Engineer: This site on a DsrE family protein pairs a greasy loop, rich in exposed backbone, with helices that mix hydrophobic and charged side chains. How does a minibinder satisfy both?

Target: MAVITVKVSGAPYGSEAFYNTMRFVLAALSEGHEVNVFLLGDAVAAARKGQETPEFPGLLEGAMPNAEELLKSAIRMGARVKACGVCCKQRAITQEDMVEGCSIGSMKDLANWIVYSDKSVDF

Starting binder: QNFYELEQEIEDIYDYHRDNGLSFEAFRQAIVKFLDRVKNDPELSKYYTALLHQAYMRLFAFLRQ

Folding the sequences together gives this model.
Amino acid sequence: MAVITVKVSGAPYGSEAFYNTMRFVLAALSEGHEVNVFLLGDAVAAARKGQETPEFPGLLEGAMPNAEELLKSAIRMGARVKACGVCCKQRAITQEDMVEGCSIGSMKDLANWIVYSDKSVDF
Amino acid sequence: QNFYELEQEIEDIYDYHRDNGLSFEAFRQAIVKFLDRVKNDPELSKYYTALLHQAYMRLFAFLRQ
Repeated sequence: MAVITVKVSGAPYGSEAFYNTMRFVLAALSEGHEVNVFLLGDAVAAARKGQETPEFPGLLEGAMPNAEELLKSAIRMGARVKACGVCCKQRAITQEDMVEGCSIGSMKDLANWIVYSDKSVDF
Repeated sequence: QNFYELEQEIEDIYDYHRDNGLSFEAFRQAIVKFLDRVKNDPELSKYYTALLHQAYMRLFAFLRQ
């Protein structure tokens, strides 16, 4: 069992960076590790409530999973999630706009998480 | 069964159908069965959202080949 801090900075849509980050987080959690997730830059948008993605009737039941749902899955499994406060302000995102289990954090919080983790990884 | 093993099951289903030239509908039904198992199993359902994402990606990949 280890403590892993994950930093992600890319937009939650338009590339697979956020999806691959969440795959790693879920895999690490499933192996019994503690996982901290710090959202930076465009990635803070992943924490917004009310995201919608398209449905494809006849392909699969349900809408294509979105960044909000992936983040909520990680939180339900015990991930600790913080979003950079400056990055949120720059994008007009407040604490009230974010999913339950995600809180505003600072670069000091990220630095402390990295210092007290066994490993850190950047996506 | 952990998350990695479930991801591998989707890849195995995809590879099998691709490698044997099976129909899209056969592949889709195999994926639906897998996802139903995950969704209805109390120990596995926590992985459903991420596995659903992977399933969509593989269905689209199958259609493009």

Analyst: Its third helix lies along both parts, while its first meets the target's helices and its second meets the loop. All structures and binding effects here are computed, not measured in a laboratory. Each variant edits the binder and is compared with the reference, the best design so far.

Engineer: Binder H53 touches target Y19 and P65. What does H53M do?

Analyst: It is predicted to strengthen binding and becomes the reference. Methionine keeps both contacts and adds target M64, while binder M57 now reaches target E16 and Y19. A flexible, nonpolar chain probably fits this hydrophobic patch better.

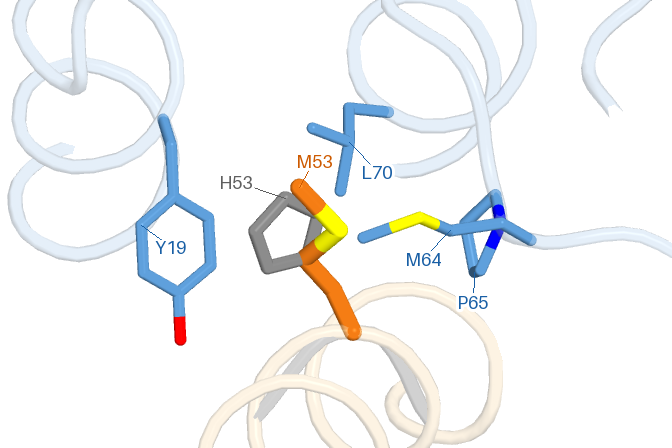
H53M beside target Y19, M64, P65 and L70, with the old side chain gray, the new one orange and target residues blue. Throughout, dashed lines are the polar contacts of just the one model drawn; only those that persist from model to model count as bonds in the text.

Engineer: And I31E, where isoleucine only grazes target L60?

Analyst: That is predicted to be strongly deleterious, with no reliable bound arrangement. So slight a contact hardly explains it; the charge may disturb the binder's own core.

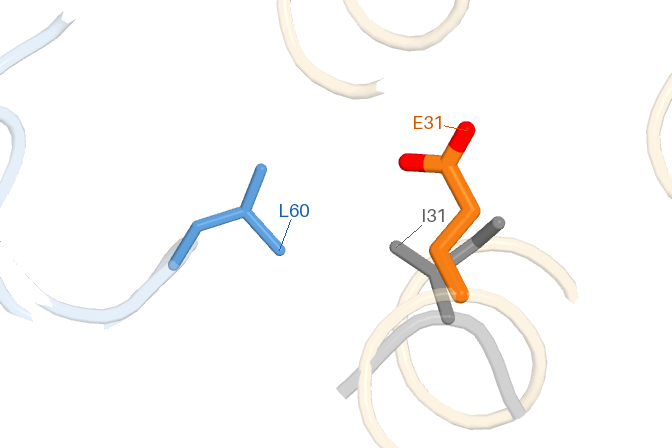
I31E near target L60.

Engineer: Binder R28 touches target L59 and hydrogen-bonds to its backbone, and binder L52 touches target P65. What about R28Q+L52M?

Analyst: The pair is predicted to be neutral and is not kept. Glutamine bonds to the backbone of target G58 and L59, and methionine touches target L60 and P65. Both seem to do much the same job as before.

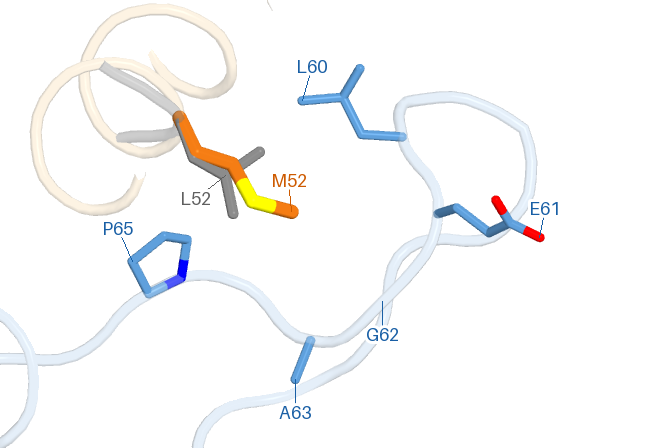
L52M with target L60, E61, G62, A63 and P65.

Engineer: Q54D changes a residue that just brushes target Y19.

Analyst: The edit is predicted to be beneficial and joins the reference. Aspartate rests against target Y19, hydrogen-bonds to it and forms a salt bridge with target R23. These gains plausibly outweigh the contacts lost between binder K46 and target M77, and binder T49 and target L70.

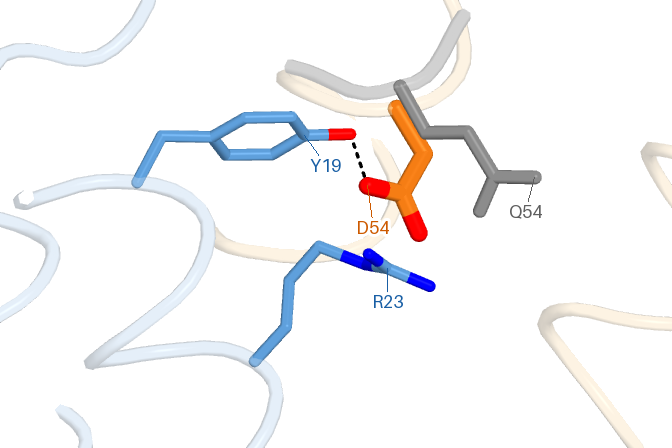
Q54D with target Y19 and R23.

Engineer: Binder F3 lies against target R23, L26 and A27, with a backbone hydrogen bond to S30. Binder Y56 touches target F56, L60, A63, M64 and P65 and bonds to the G62 backbone. How does F3I+Y56L fare?

Analyst: It is predicted to weaken binding sharply, and the model cannot place the binder with confidence. Losing two broad aromatic surfaces may be responsible, but this variant cannot apportion the blame.

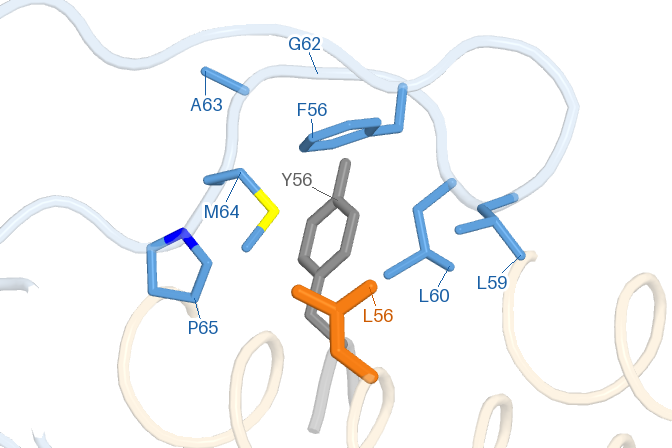
Y56L with target F56, L59, L60, G62, A63, M64 and P65.

Engineer: Take Y47F+D54V. Binder Y47 touches target S30 and M77, and D54 has its bonds to target Y19 and R23.

Analyst: Together they are predicted to be deleterious. Phenylalanine keeps both contacts, whereas valine merely touches target Y19. The missing hydrogen bond and salt bridge are the likelier cause, though neither edit is isolated.

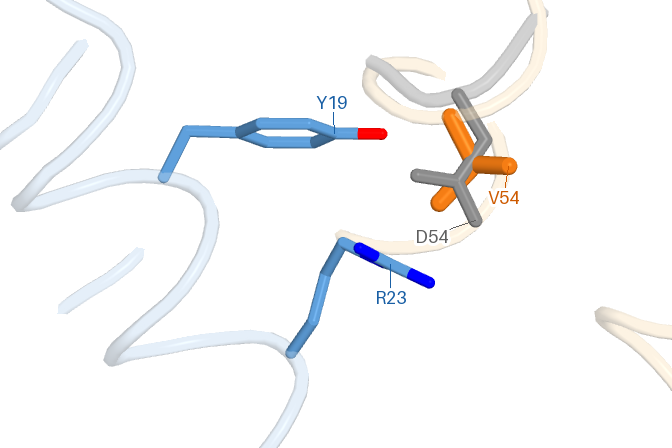
D54V with target Y19 and R23.

Engineer: What of M53H+Y56F? Binder M53 meets target Y19, M64 and P65, and binder Y56 sits in the loop, bonded to target G62.

Analyst: This is predicted to weaken binding. Histidine touches the same residues; phenylalanine keeps the ring contacts and adds target L59, but cannot make the hydrogen bond. Since this also undoes the favorable H53M, the hydroxyl's own worth stays uncertain.

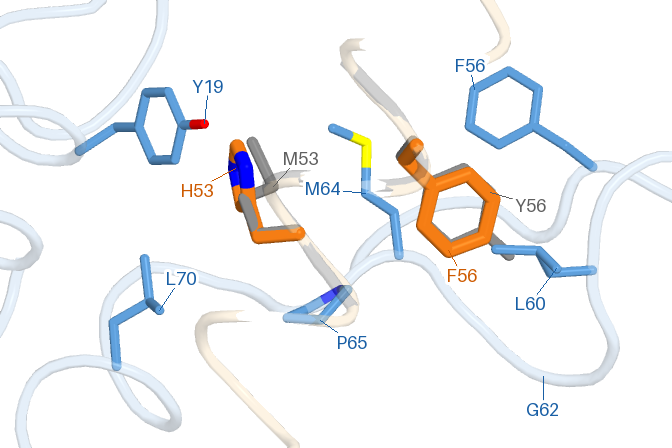
Y56F and M53H with target Y19, F56, L60, G62, M64, P65 and L70.

Engineer: Binder F24 leans on target L59, and binder A55 scarcely reaches target L60. And F24L+A55N?

Analyst: The combination is predicted to be highly deleterious, leaving no dependable pose. Leucine may cover the loop less well, or asparagine may crowd a nonpolar spot; the two effects are inseparable here.

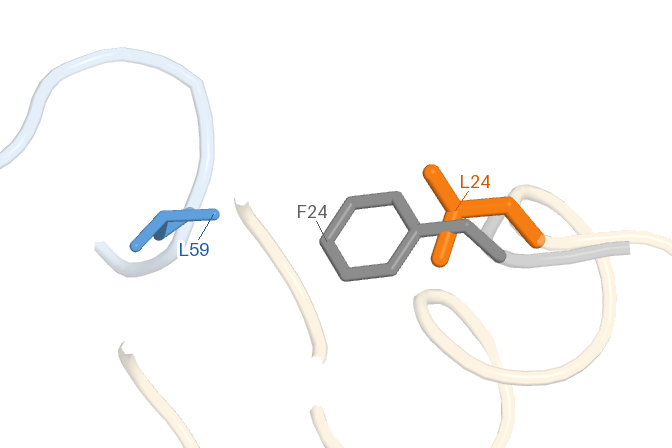
F24L near target L59, with the variant overlaid on the reference pose.

Engineer: What about F3I alone, at the contact with target R23, L26, A27 and S30?

Analyst: By itself it is predicted to weaken binding greatly, again without a trustworthy pose. A short, branched side chain probably cannot span that helix face. This could account for the earlier F3I+Y56L result, leaving Y56L unresolved.

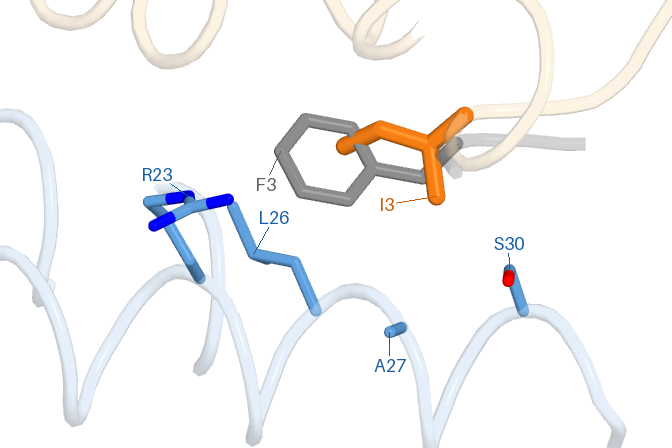
F3I with target R23, L26, A27 and S30.

Engineer: F24V also replaces the ring resting on target L59.

Analyst: It is predicted to be deleterious. Valine makes no lasting target contact. Binder I31 and V32 gain loop contacts, while binder F3, Y56 and F60 each lose an interaction. The ring apparently helps set how the whole binder sits.

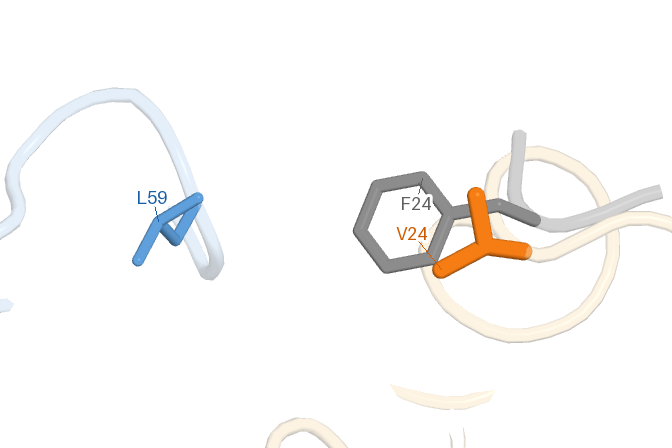
F24V near target L59.

Engineer: Binder E7 forms a salt bridge with target R23. What happens with E7Q?

Analyst: The edit is predicted to weaken binding severely, and no convincing complex emerges. Glutamine has nearly the same shape, so the negative charge is probably what matters.

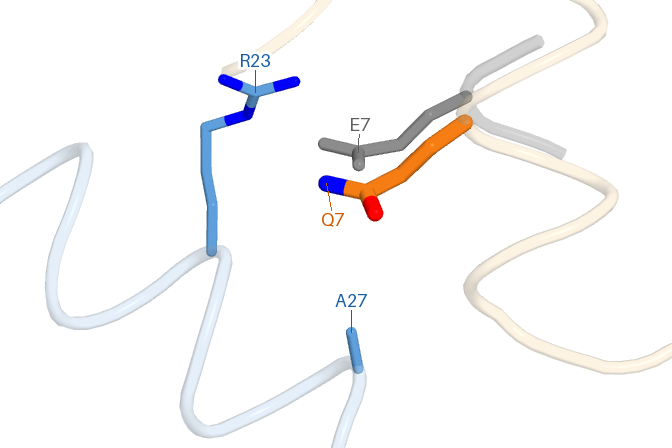
E7Q with target R23 and A27.

Engineer: In A50V+L52K, the alanine hardly reaches target L26 and L70, and the leucine touches target L60 and P65.

Analyst: The pair is predicted to strengthen binding, and both edits enter the reference. Valine fills space against target R23, L26 and L70. Lysine keeps leucine's contacts and hydrogen-bonds to the backbone of target E61 and A63. Either could supply the gain, which comes despite binder N2, T49 and Y56 losing contact with target E31, P65 and A63, respectively.

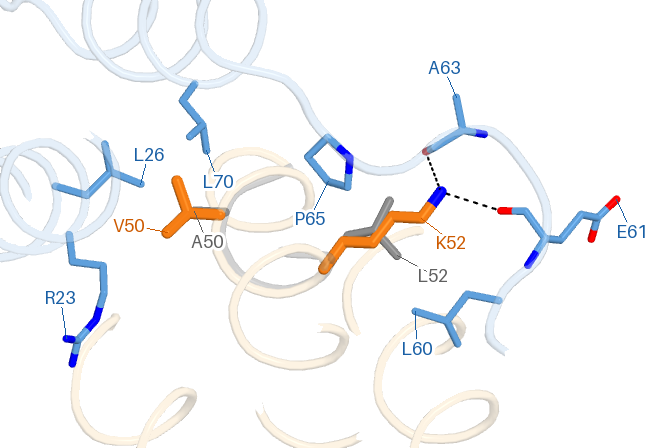
L52K and A50V with target R23, L26, L60, E61, A63, P65 and L70.

Engineer: The binder's own L59 touches target L60. Does L59I matter?

Analyst: It is predicted to be neutral, so the reference stands. Isoleucine touches both target L59 and L60, but binder F60 loses target L59, perhaps an even trade.

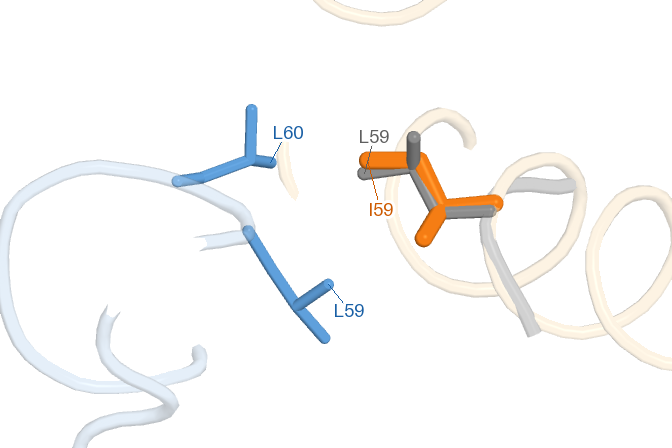
Binder edit L59I with target L59 and L60.

Engineer: Binder K46 is back against target M77 in this reference. How about K46S?

Analyst: Binding is predicted to stay about the same, and the edit is not adopted. Serine still touches target M77, and binder N2 and T49 regain target E31 and P65. Lysine's length and charge seem dispensable here.

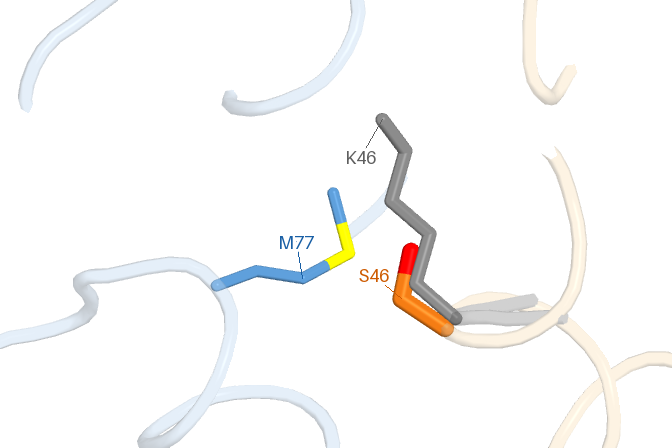
K46S beside target M77.

Engineer: And V50R, where valine nestles among target R23, L26 and L70?

Analyst: That is predicted to be very deleterious; the binder finds no credible placement. Arginine is probably too large for a space that accepts alanine or valine, and it brings positive charge close to target R23.

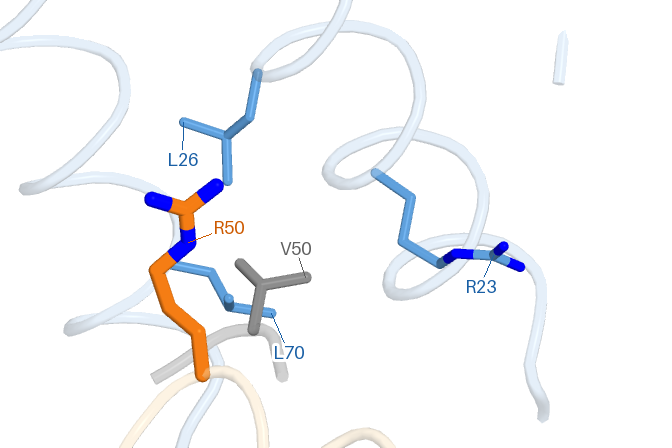
V50R with target R23, L26 and L70.

Engineer: Consider T49Y+M53V. Binder T49 touches target E69 and L70, and M53 touches target Y19, M64 and P65.

Analyst: This variant is predicted to weaken binding. Tyrosine trades target L70 for P65, valine falls short of target M64, and binder D54 loses its salt bridge. Extra bulk at one position or reduced reach at the other may shift the helix.

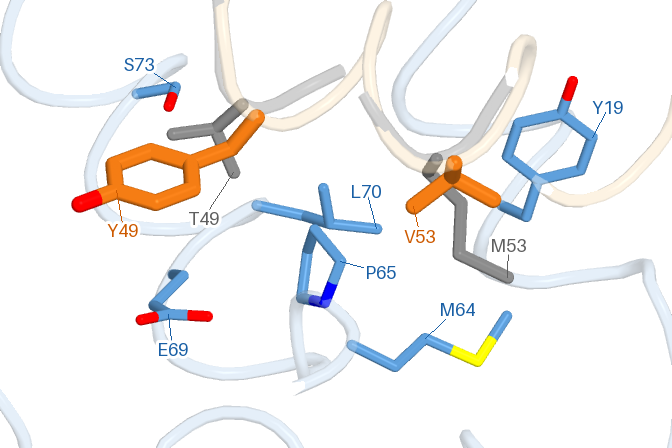
M53V and T49Y with target Y19, M64, P65, E69, L70 and S73.

Engineer: Binder L35 touches target L60. What does L35I do?

Analyst: It is predicted to be neutral and is left out. Isoleucine has no consistent target contact, while binder K46 gains a backbone hydrogen bond with target S73. The leucine contact may be minor, or its loss may be offset.

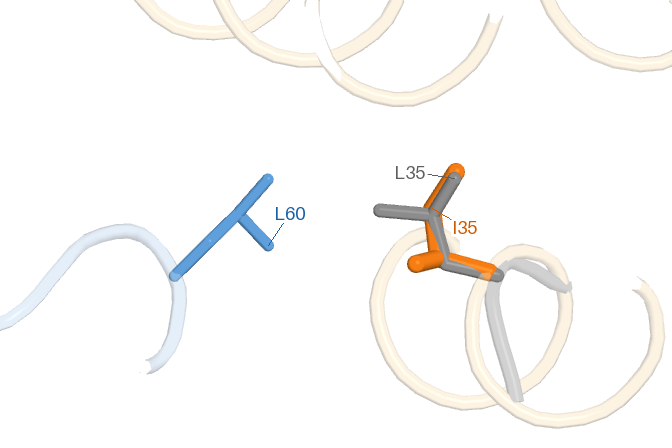
L35I near target L60.

Engineer: Which design is best overall?

Analyst: The one carrying A50V+L52K+H53M+Q54D. It is predicted to bind much more strongly than the starting design, with a confidently modelled interface.

Final binder: QNFYELEQEIEDIYDYHRDNGLSFEAFRQAIVKFLDRVKNDPELSKYYTVLKMDAYMRLFAFLRQ

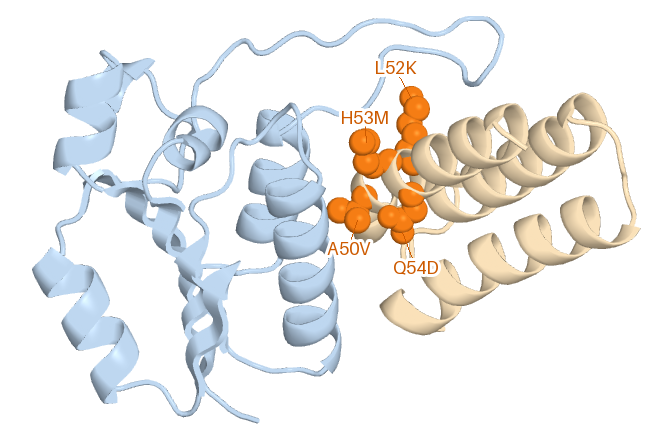
The final complex, with the target pale blue, the binder pale orange and side chains that differ from the start as orange spheres.

Engineer: So what does this target want from a binder?

Analyst: Against the target's helices, the predictions favor an aromatic ring at binder position 3 and acidic residues at 7 and 54 to pair with target R23. They favor flexible, nonpolar methionine at 53, between target Y19 and the loop. Compact valine at 50 and lysine at 52, which bonds to the loop backbone, are favored as a pair.

Against the loop, they favor keeping phenylalanine at binder position 24. Binder Y56 and F60 also cover it, although Y56 is never edited alone and F60 not at all. Binder positions 35, 46 and 59 tolerate the modest changes tried. The predictions argue against shrinking the rings at 3 or 24, removing the charge at 7, or placing glutamate at 31 or arginine at 50.